Client: The target is Killer protein, from Pseudomonadota.
Target sequence: MIKKFRHKGLKRFFDDPRYTDKRGISAIIADRLIVILDALDTIEKAEEMDIVGLYFHGLKGQRKGEYSVRVTGNWRITWRMDGNDVIDLNLEDYH
Starting antibody Fv, HC (heavy chain) then LC (light chain), each numbered straight along its chain: VH: QVQLQESGPGLVAPSQSLSITCTVSGFSGSTPGVNWVRQPPGKGLEWLGMIINFKLKMYNSALKSRLSISKDNSKSQVFLKMNSLHTDDTARYYCARTYQSNLAYWGQGTTLTVSS VL: DIVLTQSPASLSASVGETVTITCRASGNIFDELAWYQQKQGKSPQLLVYSADNLADGVPSRFSGSGSGTQYSLKINSLQPEDFGSYYCQHLGLTSMTFGGGTKLEIK

In silico complex, binder last:
Amino acid sequence: MIKKFRHKGLKRFFDDPRYTDKRGISAIIADRLIVILDALDTIEKAEEMDIVGLYFHGLKGQRKGEYSVRVTGNWRITWRMDGNDVIDLNLEDYH
Amino acid sequence: QVQLQESGPGLVAPSQSLSITCTVSGFSGSTPGVNWVRQPPGKGLEWLGMIINFKLKMYNSALKSRLSISKDNSKSQVFLKMNSLHTDDTARYYCARTYQSNLAYWGQGTTLTVSS
Amino acid sequence: DIVLTQSPASLSASVGETVTITCRASGNIFDELAWYQQKQGKSPQLLVYSADNLADGVPSRFSGSGSGTQYSLKINSLQPEDFGSYYCQHLGLTSMTFGGGTKLEIK
């Protein structure tokens, strides 16, 4: 389950059961975010996000223990696992 | 090394139902996302759907009403079910596993013939 | 849904030639495109992902390119083992489609 966010706009978007509160996120990526957020809320292991088209991978170096998937273009969702829960969920510009 | 193997009935009559099993081996941890793809004789590839977990499944929209995908993690098996078969459903059926979010591991495929 | 149009549908070439296969998308797919090789009677094998990245173990004579709606697979200096069928695939979050395929035959 998703427990903690680093991104306030992403948290507002997820906390709205209709996915209509888009303050602080781009409307262009909202449909993709819905799919990714719904998936992240159901997983128990990070590797379950190795979904075709998402470019799932673990981060390296100082970010070791974080995971990443592609939303679109340069935008990524990153997170850590705490047991079966998703924490530190963030939306970032990659590059 | 990751291996996938499909098994199915081979020959089925029209209007009946299909069940194909994909057995996945050679990995550590939970079974990753599994995709189903078919190929009619002499024709191209068609994606049918995928399963990640019991809550997260996706289907080809044109076939969604007839498809069901499920999994049994204890047996490392994924099941494709298709109802109301037509002769047009005659094809080789593949299961494929993602690696780095691409369909990198494919089974050998199993042939289904739909004929009276 | 995105529609992928591959061309040519078939192509004859000799060993040592260079060939190019194209894949046109009905809309911008933002480099979310893979290429597969399928030899007669065998399963497809991934060649290229994200438009221009070679999969592990794929010879450097293969290359992918393109952006937006136009993508290409180039095979330099064809080898006997390169004959077969080639498919492009769109790998979108909500859309998964294959192109119609290109059959590459020995001349």

Consultant: Every structure and every verdict on binding here is a computed prediction; nothing has been measured in an assay.

Client: Round one is HC Y99->F, in CDR-H3. Y99 only grazes target D50, and the edit removes its hydroxyl. Is it favourable or unfavourable for binding?

Consultant: Neither; it is predicted to be neutral, so the starting design remains the current lead. F99 grazes D50 just as lightly. The hydroxyl probably adds little here.

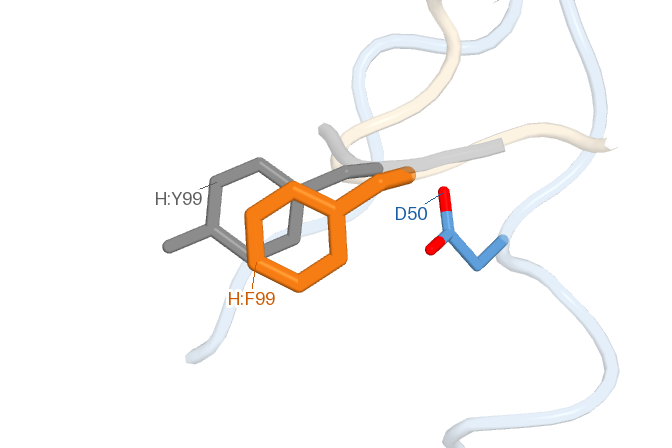
HC Y99->F beside target D50, with the old side chain in gray, the new one in orange and the target in blue. Dashes in these pictures mark polar contacts in a single prediction; a bond that most other predictions lack is treated as absent in the text.

Client: Round two is HC S101->G, also in CDR-H3. The S101 side chain hydrogen-bonds to target D50 and to the backbones of I51, Y55 and F56, and it packs against L54 and Y55. Its backbone bonds to D50 and G53. What does the edit do to affinity for the target?

Consultant: It is predicted to raise it, so G101 is carried forward in the new current lead. The side-chain contacts vanish, while the backbone bonds to D50 and G53 stay. Counting contacts doesn't explain the gain; perhaps this tight spot suits a residue with no side chain.

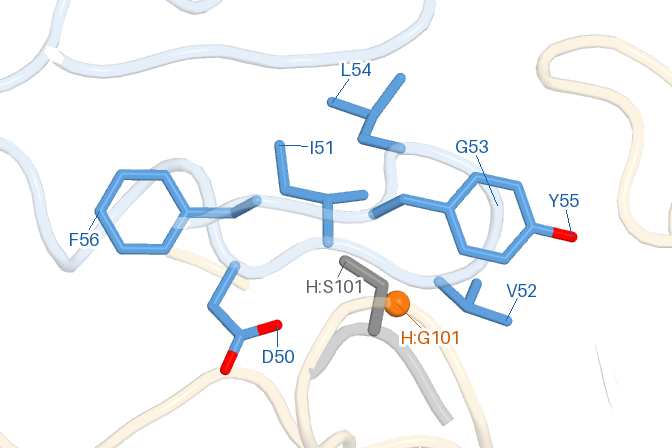
HC S101->G near target residues D50, I51, V52, G53, L54, Y55 and F56.

Client: Round three is HC I52->L, in CDR-H2. I52 rests against target E48 and I51. Is the variant a stronger binder?

Consultant: No, it's predicted to be weaker, and the current lead keeps I52. L52 touches the same two residues, so the contacts don't account for the loss. The two side chains are equally greasy and differ only in shape, which may be what matters.

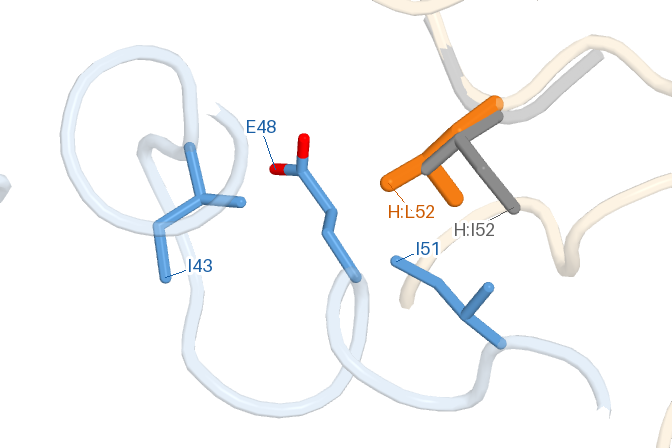
HC I52->L near target residues I43, E48 and I51.

Client: Round four is HC G33->T, in CDR-H1. G33 has no steady contact with the target, so the edit adds a small polar side chain where there was none. Is the variant a poorer binder than the current lead?

Consultant: No, it is predicted to be an equivalent binder, and the current lead stands. T33 only brushes target E48 and D50. Nearby, HC T98 loses its hydrogen bond to the D50 backbone but gains packing on I51, and HC M50 now reaches V52. These small shifts may simply offset each other.

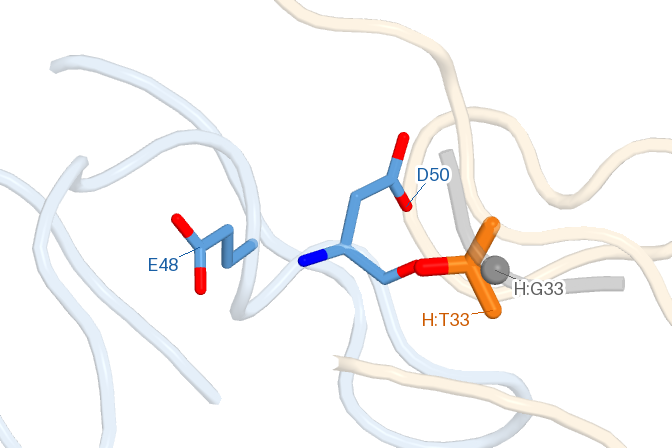
HC G33->T near target residues E48 and D50.

Client: Round five is HC L103->K, in CDR-H3. L103 packs against target V52, and the edit swaps a greasy side chain for a charged one. Favourable or unfavourable?

Consultant: Unfavourable, by prediction, so L103 stays in the current lead. K103 can't be placed reliably. The likely reason is that a positive charge is a poor partner for a greasy valine.

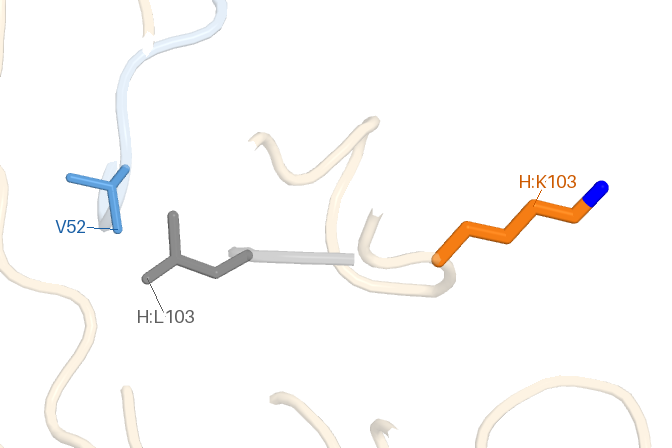
HC L103->K near target V52, with the variant laid onto the earlier design's pose.

Client: Round six pairs HC Q100->R, in CDR-H3, with LC F30->D, in CDR-L1. The Q100 backbone hydrogen-bonds to target D50, and the F30 backbone does the same to target R70. What does the pair do to affinity?

Consultant: It is predicted to reduce it, and neither edit is kept. Both new residues lack a dependable position, so the model doesn't show what replaces the old contacts. An acid near R70 might have looked attractive on charge alone, but the pair gives no support for that, nor does it show which edit does the harm.

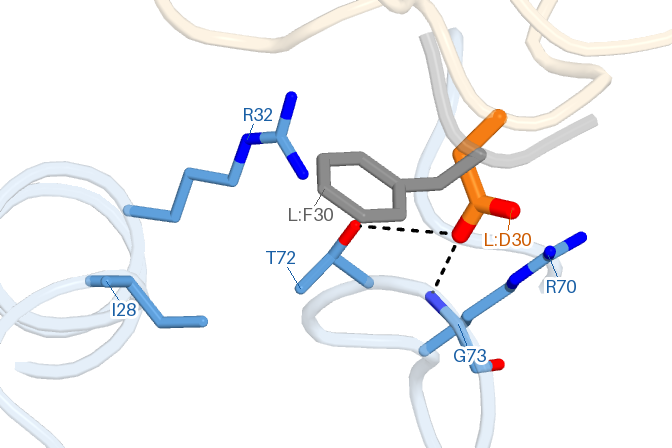
LC F30->D near target residues I28, R32, R70, T72 and G73.

Client: Round seven pairs HC T98->K, in CDR-H3, with LC D31->W, in CDR-L1. The T98 side chain hydrogen-bonds to the D50 backbone and packs on target D50 and V52. D31 merely brushes target R70. Is the variant a stronger binder?

Consultant: No, it's predicted to be far weaker, and the current lead is unchanged. Neither new side chain settles into a trustworthy pose. T98 had more contact to lose, and a long charged lysine may fit poorly beside V52, but the two edits can't be separated.

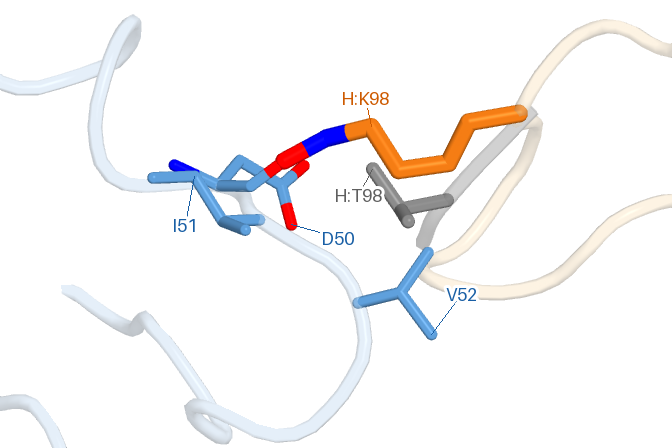
HC T98->K near target residues D50, I51 and V52.

Client: Round eight is HC S30->Q, in CDR-H1. S30 has only a faint contact with target K45. Is the variant, with its longer polar side chain, a poorer binder than the current lead?

Consultant: No, the prediction makes it equivalent, so S30 stays. Q30 touches E48 instead, just as faintly, and HC Q100 picks up packing on Y55. One weak polar contact replacing another would fit a neutral result.

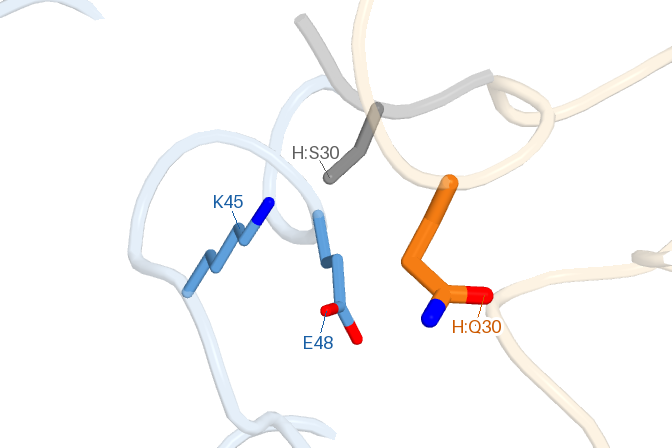
HC S30->Q near target residues K45 and E48.

Client: Round nine is LC L33->I, in CDR-L1. L33 makes no steady contact with the target, and the edit keeps a greasy side chain of the same size. Favourable or unfavourable?

Consultant: Neither; it is predicted to be neutral, and L33 stays in the current lead. I33 comes no closer than a light brush with target Y55. So similar a swap, away from the main contacts, would be expected to change little.

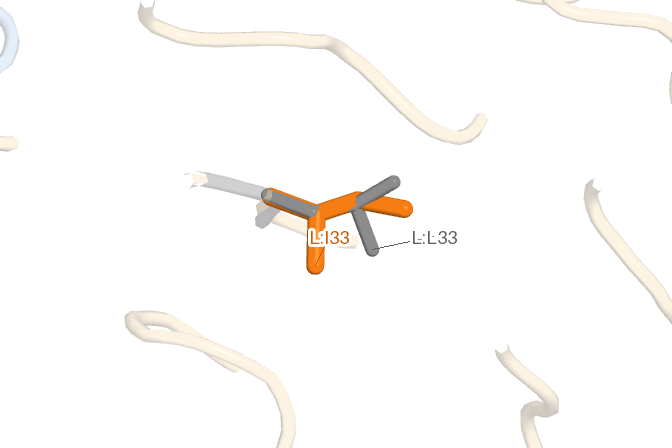
LC L33->I, with no target residue close enough to be drawn.

Client: Round ten pairs HC T98->I, in CDR-H3, with LC E32->S, in CDR-L1. T98 is as before, bonded to the D50 backbone and packed on target D50 and V52. E32 forms a salt bridge with target R32. What does the pair do to affinity?

Consultant: It is predicted to lower it, so both original residues stay. Neither replacement has a reliable pose. Isoleucine can't make threonine's side-chain hydrogen bond, and serine has no charge to offer R32. Either loss could matter, and the pair doesn't say which.

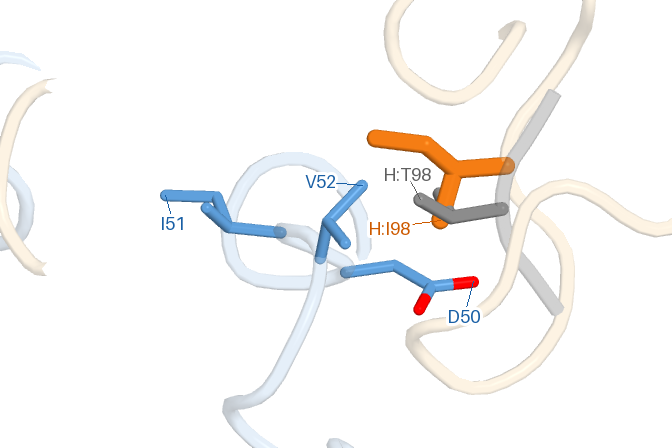
HC T98->I near target residues D50, I51 and V52.

Client: Round eleven is HC L56->F, in CDR-H2. L56 packs against target A39, and the edit puts a larger aromatic ring there. Is the variant a stronger binder?

Consultant: Yes, much stronger by prediction, and F56 joins the current lead. It still packs on A39 and now covers D38 and T42 as well. The larger ring probably fills more of this helical surface.

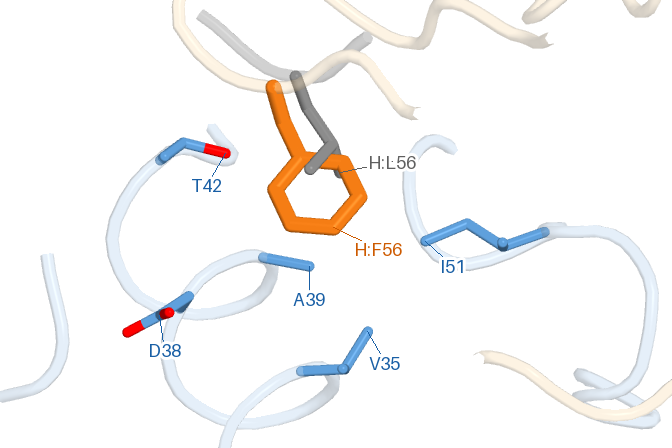
HC L56->F near target residues V35, D38, A39, T42 and I51.

Client: Round twelve pairs HC T31->I, in CDR-H1, with HC T98->V, in CDR-H3. T31 has no steady contact. T98 keeps its bond to the D50 backbone and its packing on target D50 and V52. Is the variant a poorer binder than the current lead?

Consultant: Yes, it is predicted to be poorer, so both threonines stay. I31 still touches nothing steadily. V98 packs on D50, I51 and V52 but can't replace the side-chain hydrogen bond. That loss is the likelier cause, though the edits came together.

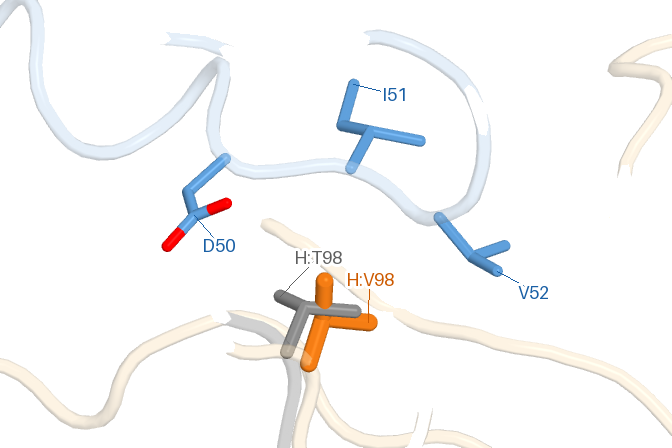
HC T98->V near target residues D50, I51 and V52.

Client: Round thirteen is HC N53->R, in CDR-H2. N53 hydrogen-bonds to target T42 and E48. Arginine brings length and a positive charge near acidic residues. Favourable or unfavourable?

Consultant: Strongly unfavourable, by prediction, and N53 stays. R53 does form salt bridges with target E44 and E48 and packs on I43, but the bond to T42 is gone. The new contacts look good on paper and don't explain so large a drop; arginine's bulk may be a poor fit.

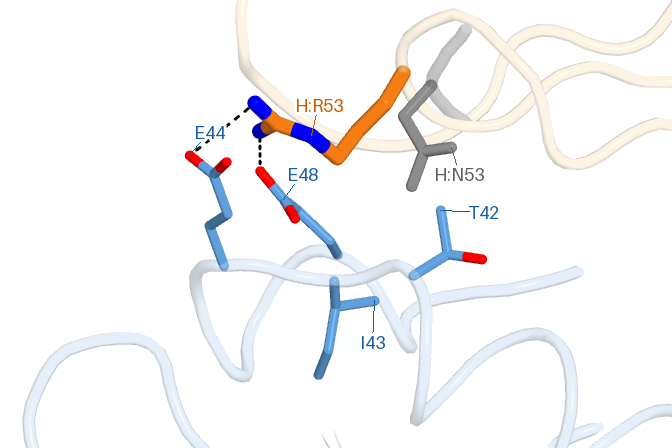
HC N53->R near target residues T42, I43, E44 and E48.

Client: Round fourteen pairs LC L93->V with LC M96->I, both in CDR-L3. L93 packs on target V35, I36 and L54, and M96 on V52. What does the pair do to affinity?

Consultant: It is predicted to raise it, so V93 and I96 both enter the current lead. V93 keeps V35 and L54 and trades I36 for R32; I96 still packs on V52. The LC F30 backbone bond to R70 drops out. Compact branched side chains may suit this patch, but the credit can't be divided between them.

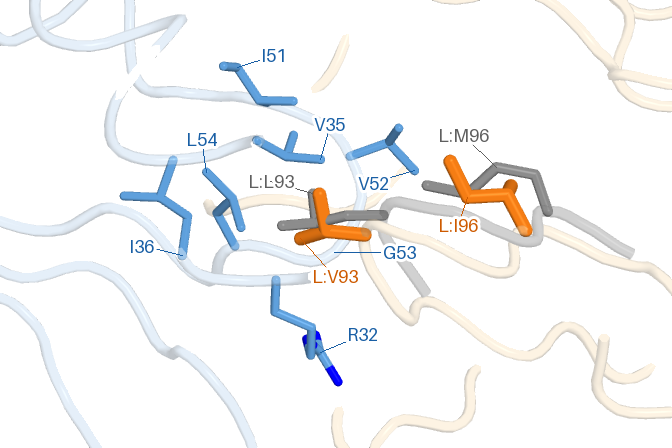
LC L93->V and LC M96->I near target residues R32, V35, I36, I51, V52, G53 and L54.

Client: Round fifteen is LC L91->F, in CDR-L3. L91 only skims target V52, G53 and R70. Is the variant with the larger aromatic ring a stronger binder?

Consultant: No, it's predicted to be weaker, and L91 stays. F91 packs more firmly on V52 and G53, yet HC Q100 loses its packing on Y55 and LC V93 loses L54. The bulkier ring may be disturbing its neighbours.

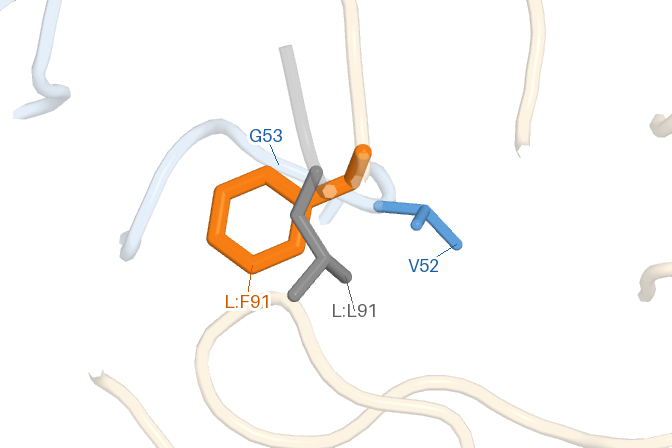
LC L91->F near target residues V52 and G53.

Client: Round sixteen brings back HC I52->L, now alongside F56, V93 and I96. In this lead, I52 packs on target I51. Is the variant a poorer binder than the current lead?

Consultant: No, it is now predicted to be equivalent, so I52 stays. L52 packs on E48 and I51, F56 gains V35, and T98 loses its packing on D50. The verdict on this edit evidently depends on its surroundings, though the contacts don't show which change matters.

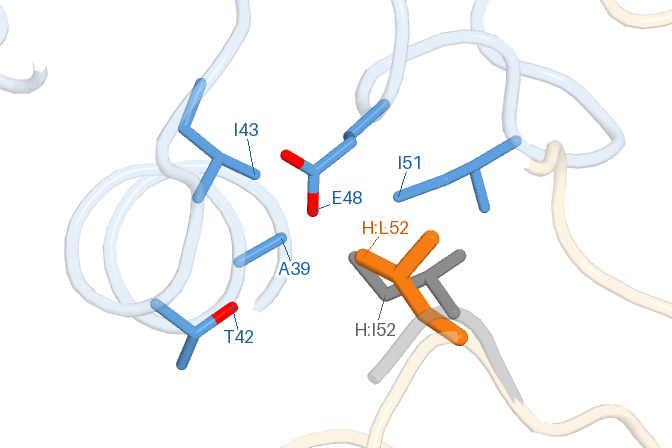
HC I52->L near target residues A39, T42, I43, E48 and I51.

Client: Round seventeen is HC G101->S, undoing the edit from round two. The G101 backbone bonds to target D50 and G53. Favourable or unfavourable?

Consultant: Unfavourable, by prediction, and G101 stays. S101 regains its side-chain bonds to D50 and to the backbones of I51, Y55 and F56, while HC T98 loses packing on D50 and HC Q100 on Y55. This agrees with round two: extra hydrogen bonds don't pay here, perhaps because even a small side chain crowds the spot.

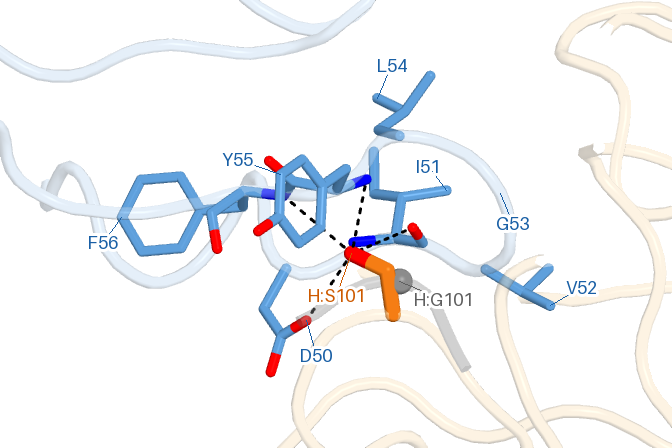
HC G101->S near target residues D50, I51, V52, G53, L54, Y55 and F56.

Client: Which design comes out best overall?

Consultant: The lead from round fourteen, which carries HC S101->G and L56->F together with LC L93->V and M96->I. It is predicted to bind far better than the starting design.
Best design, HC then LC: VH: QVQLQESGPGLVAPSQSLSITCTVSGFSGSTPGVNWVRQPPGKGLEWLGMIINFKFKMYNSALKSRLSISKDNSKSQVFLKMNSLHTDDTARYYCARTYQGNLAYWGQGTTLTVSS VL: DIVLTQSPASLSASVGETVTITCRASGNIFDELAWYQQKQGKSPQLLVYSADNLADGVPSRFSGSGSGTQYSLKINSLQPEDFGSYYCQHLGVTSITFGGGTKLEIK

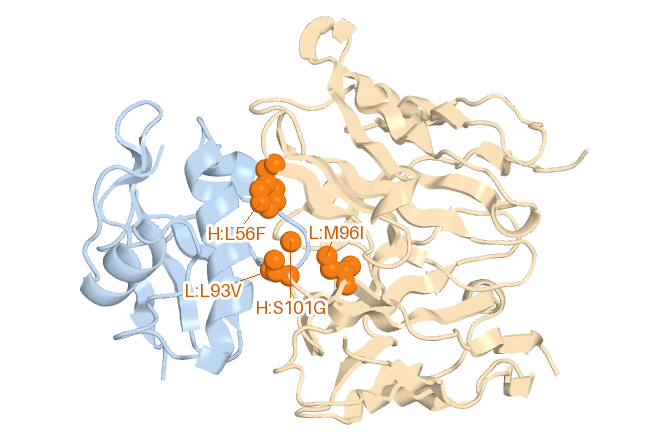
The whole final complex, with the target in pale blue, the binder in pale orange and the side chains that differ from the start as orange spheres.

Client: So what does this target want from a binder?

Consultant: The predictions favor a large aromatic at HC 56, over target D38, A39 and T42. At HC 101 they favor glycine, tested in both directions, with its backbone holding D50 and G53. Against V52 they favor a greasy side chain at HC 103, leucine rather than lysine. In CDR-L3 they favor valine at LC 93, beside R32, V35 and L54, and isoleucine at LC 96, on V52, though those two were only tried together. HC 98 seems to want threonine, small and able to hydrogen-bond; lysine, isoleucine and valine all came out worse, though always with a second edit. HC 53 favors asparagine over arginine.

The things to avoid are a charge against V52, extra bulk at LC 91, and taking a new salt bridge or hydrogen bond as proof of stronger predicted binding. Keeping LC E32 near the target's arginines looks sensible but is unproven, since it was changed only alongside T98. HC 30, 33 and 99 and LC 33 tolerated the one swap tried at each, so they look like less promising places to seek gains.